Researcher: The target is the arsenical resistance operon repressor ArsD from Bacillota.

Target sequence: MSKVEIYEPAMCCSTGVCGPGVDQELLRVATFLNELEGEGRKIIRYNLSSDPMAFVTNKEVNDIIANEGTEALPITVVDGEVRQKGTYPSNANFAEWAGMTREDIIKMVQKSQNTSSTGGCSCGGSGCC

Starting nanobody: EVQLVESGGGLVQPGGSLTLSCAASGSIYSILEMAWYRQAPGKKRELVAEIYSNGVINYMDSVKGRFTISRDNAKNSVYLQMNSLRAEDTAVYYCAALYITRERRLLQHWGQGTLVTVSS

Modeller: Every structure and outcome here is predicted, and none comes from a measurement.

Researcher: In the binder's CDR3, Arg104 rests on target Ala66 and hydrogen-bonds to its backbone. What does Arg104 to Leu do?

Modeller: Predicted affinity is far lower than for the starting design, and no reliable bound arrangement emerges. Leucine's side chain cannot donate that hydrogen bond, which may explain the loss.

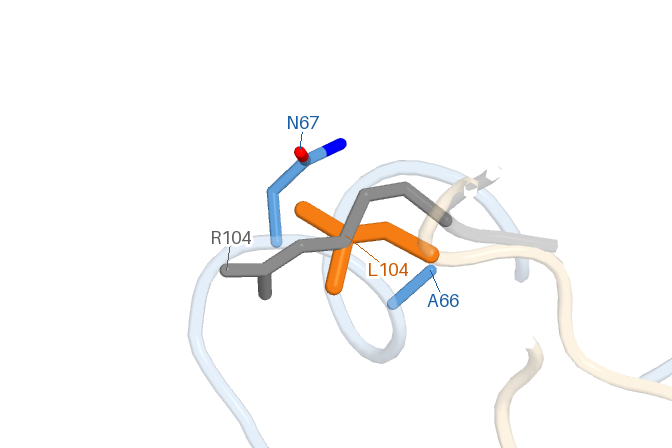
Arg104 to Leu overlaid on the earlier pose, with the old side chain gray, the new one orange and target Ala66 and Asn67 blue. Here and below, any dashes link polar atoms that lie close in one sampled model; a bond that most other predictions lack is treated as absent in the text.

Researcher: Binder Leu106 lies against target Phe55, Val56 and Ile65, and its backbone hydrogen-bonds to Asn62. What about Leu106 to Ser?

Modeller: Computed binding goes down sharply, and the binder's placement becomes uncertain. Small, polar serine probably cannot cover this hydrophobic patch.

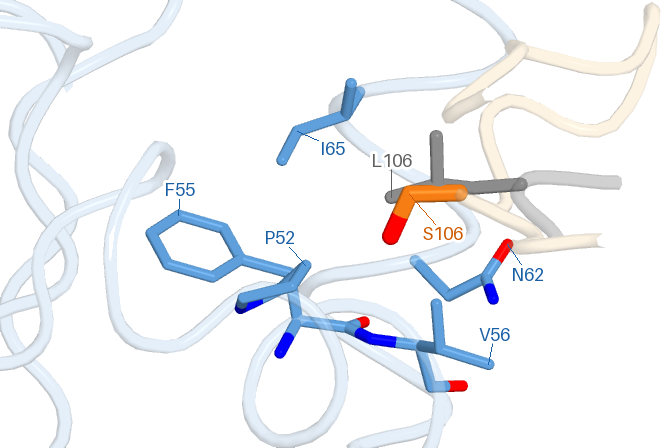
Leu106 to Ser on the earlier pose, with target Phe55, Val56, Asn62 and Ile65.

Researcher: And Glu33 to Gln in CDR1, where the glutamate has no consistent target contact?

Modeller: The predicted effect is positive, so this variant becomes the current lead. Gln33 has no consistent contact either, but binder Glu50 gains a hydrogen bond to target Ser49. Removing the charge may help indirectly.

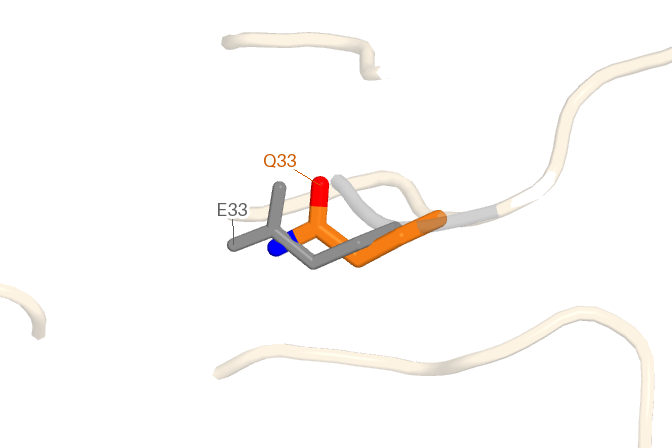
Glu33 to Gln, with no target residue near enough to draw.

Researcher: Ile100 in CDR3 touches target Ala66. How does Ile100 to Leu compare?

Modeller: It is predicted to bind much more weakly than the current lead. Leucine still touches Ala66, but binder Arg104 loses its hold there, and Leu106 loses target Val56. Binder Arg105 also comes near the similarly charged target Lys59. The altered branching seems to disturb the loop.

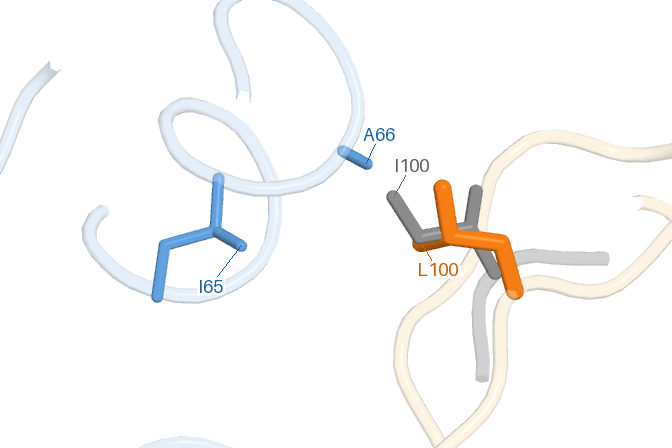
Ile100 to Leu beside target Ile65 and Ala66.

Researcher: Back at binder Arg104, which bonds to target Ala66, what about Arg104 to Tyr?

Modeller: The predicted effect is strongly negative, with no dependable pose. A rigid ring probably cannot reproduce arginine's reach to the backbone.

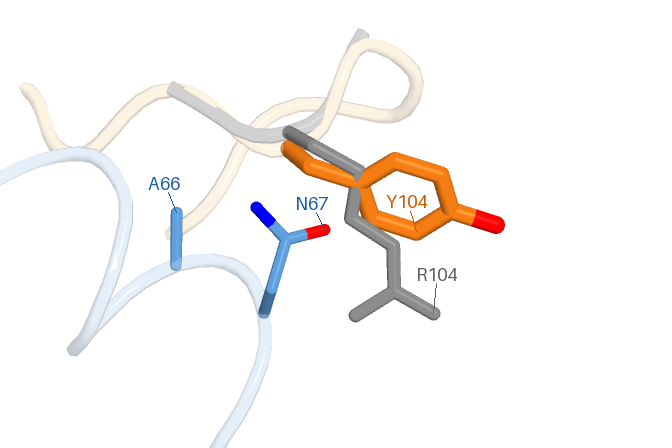
Arg104 to Tyr on the earlier pose, near target Ala66 and Asn67.

Researcher: And Arg104 to Met, at that same Ala66 contact?

Modeller: Computed binding goes far down, and the complex is again poorly defined. Methionine is long and flexible, so the missing ingredient is likely arginine's charged, hydrogen-bonding tip.

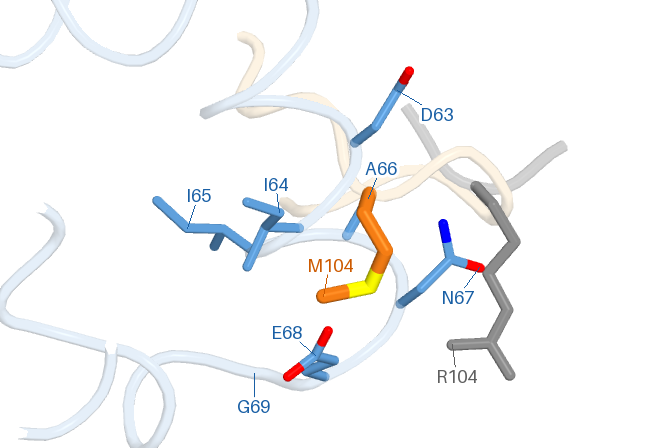
Arg104 to Met on the earlier pose, alongside target Asp63 through Gly69.

Researcher: Gln108 in CDR3 sits against target Met53. What comes of Gln108 to Ile?

Modeller: Predicted affinity is essentially unchanged, so the current lead stays. Isoleucine keeps Met53 and adds target Val56, but the extra contact brings no evident benefit.

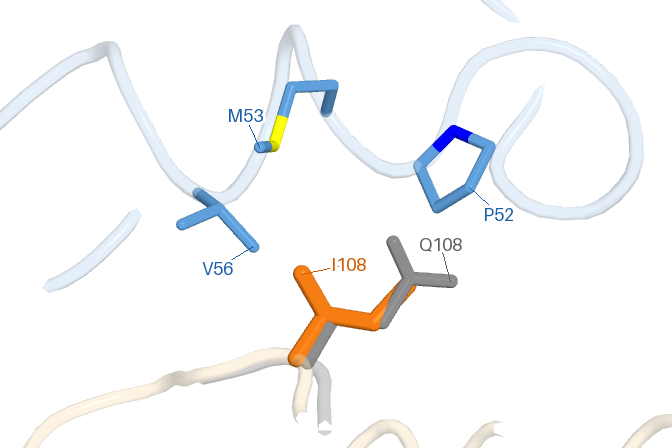
Gln108 to Ile with target Pro52, Met53 and Val56.

Researcher: What about Leu106 to His, where the leucine covers target Phe55, Val56 and Ile65?

Modeller: That variant is predicted to bind far more weakly and cannot be placed with confidence. A polar ring presumably suits these nonpolar neighbours poorly.

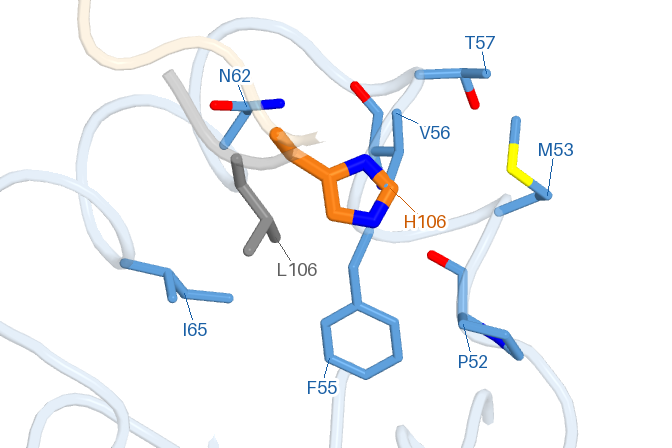
Leu106 to His on the earlier pose, with target residues including Phe55, Val56 and Ile65.

Researcher: Glu50 in CDR2 touches target Ser49 and hydrogen-bonds to it. What does Glu50 to Ser do?

Modeller: Computed binding goes up, and the swap joins Gln33 in the current lead. Ser50 only grazes Ser49, while the binder's own Val56 now meets target Met11. Shedding bulk or charge may let CDR2 settle better, outweighing the lost bond.

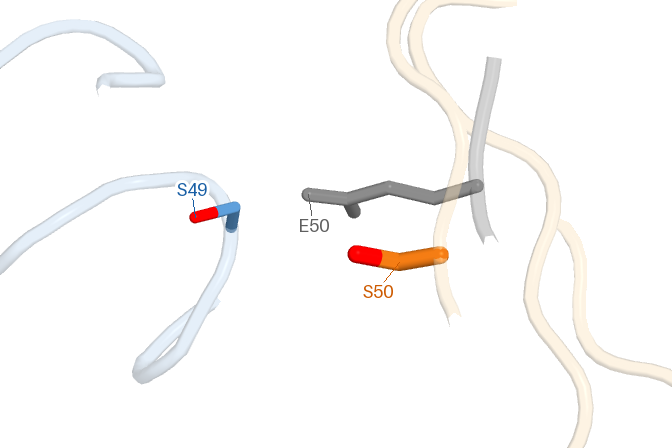
Glu50 to Ser beside target Ser49.

Researcher: Asn54, also in CDR2, makes no lasting target contact. How does Asn54 to Asp fare?

Modeller: Predicted affinity is much lower. Aspartate makes no lasting contact either, so the contacts do not explain this. The added negative charge is one possible cause.

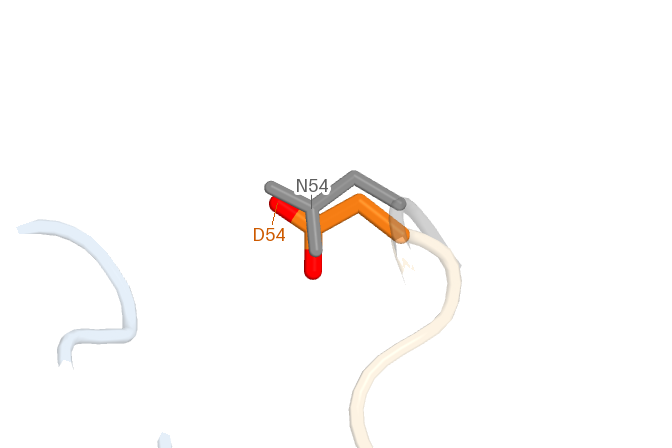
Asn54 to Asp, with no target residue within drawing range.

Researcher: Leu32 in CDR1 leans on target Thr70. What about Leu32 to Phe?

Modeller: The predicted effect is negative, and large. The ring keeps Thr70 and also reaches target Ile65, so no lost contact accounts for it. Its bulk may fit awkwardly.

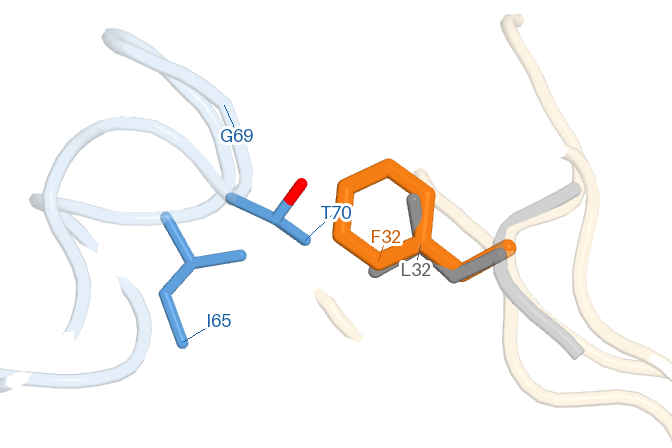
Leu32 to Phe with target Ile65, Gly69 and Thr70.

Researcher: And Leu106 to Val, at the target's Phe55, Val56 and Ile65 patch?

Modeller: Computed binding goes down steeply. Valine keeps the backbone bond to target Asn62 and touches Asn62, Ile65 and Ala66, but misses Phe55 and Val56. Binder Leu32 also loses target Thr70. This position apparently needs leucine's length as well as its hydrophobicity.

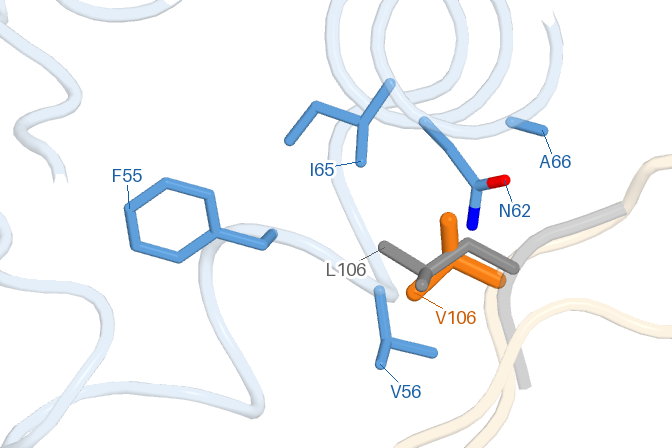
Leu106 to Val with target Phe55, Val56, Asn62, Ile65 and Ala66.

Researcher: Its CDR3 neighbour Leu107 only brushes target Val56. What does Leu107 to Phe give?

Modeller: Predicted affinity is lower. Phenylalanine makes the same marginal contact, which leaves the cause unclear.

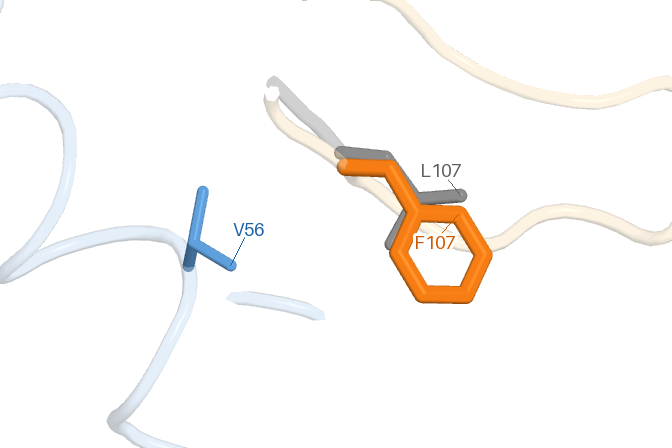
Leu107 to Phe near target Val56.

Researcher: In the current lead, Tyr52 of CDR2 lies against target Ala10 and Leu48. What about Tyr52 to Ser?

Modeller: This variant is predicted to bind more tightly and becomes the current lead. Serine scarcely reaches Ala10, but binder Gln33 now hydrogen-bonds to the backbone of target Leu48, and binder Gln108 gains target Pro52. Removing the ring plausibly lets those residues approach.

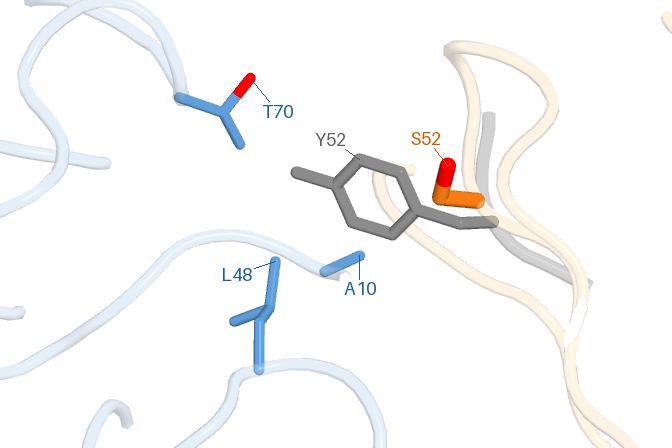
Tyr52 to Ser with target Ala10, Leu48 and Thr70.

Researcher: Leu98 in CDR3 contacts target Leu48 and Pro52. How does Leu98 to Tyr do?

Modeller: Predicted affinity is far lower, so leucine stays. Tyrosine keeps Pro52 but trades Leu48 for target Val56. Binder Gln33 gains contact with target Ser49 and a bond to its backbone, while binder Gln108 loses Pro52. The larger side chain probably shifts the fit.

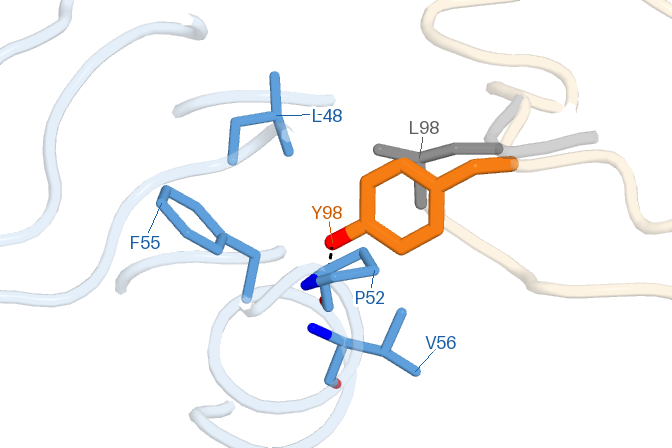
Leu98 to Tyr with target Leu48, Pro52, Phe55 and Val56.

Researcher: Which design is best overall?

Modeller: The one carrying Glu33 to Gln, Glu50 to Ser and Tyr52 to Ser. It is predicted to bind far more tightly than the start, with a confidently modelled interface.

Its sequence: EVQLVESGGGLVQPGGSLTLSCAASGSIYSILQMAWYRQAPGKKRELVASISSNGVINYMDSVKGRFTISRDNAKNSVYLQMNSLRAEDTAVYYCAALYITRERRLLQHWGQGTLVTVSS

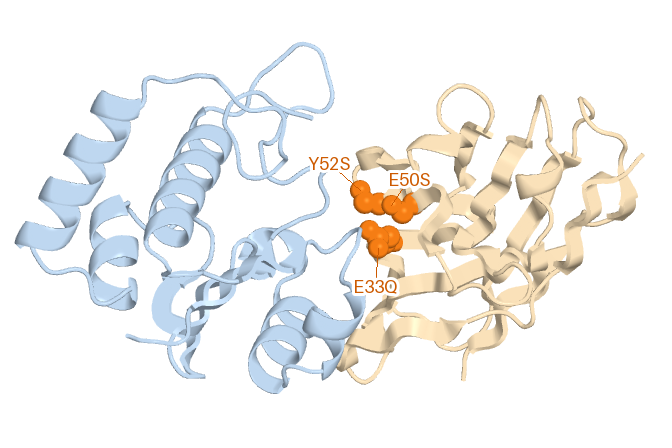
The final complex, with the target pale blue, the binder pale orange and the changed side chains as orange spheres.

Researcher: What does this target want from a binder?

Modeller: The predictions favor a CDR3 fitted closely to the target's helical surface. Binder Leu106 covers Phe55, Val56 and Ile65 while its backbone bonds to Asn62, and binder Arg104 bonds to the backbone of Ala66. Around them, binder Leu98 sits on Leu48 and Pro52, Ile100 on Ala66, and CDR1's Leu32 on Thr70. Binder position 108 accepts glutamine or isoleucine against Met53.

Near the target's loops, they favor neutral Gln33 and small serines at binder positions 50 and 52, a combination in which Gln33 reaches the Leu48 backbone and binder Val56 meets Ala10 and Met11. They disfavor aromatic swaps at binder positions 32, 98 and 107, aspartate at 54, leucine at 100, and every replacement tried for Arg104 or Leu106.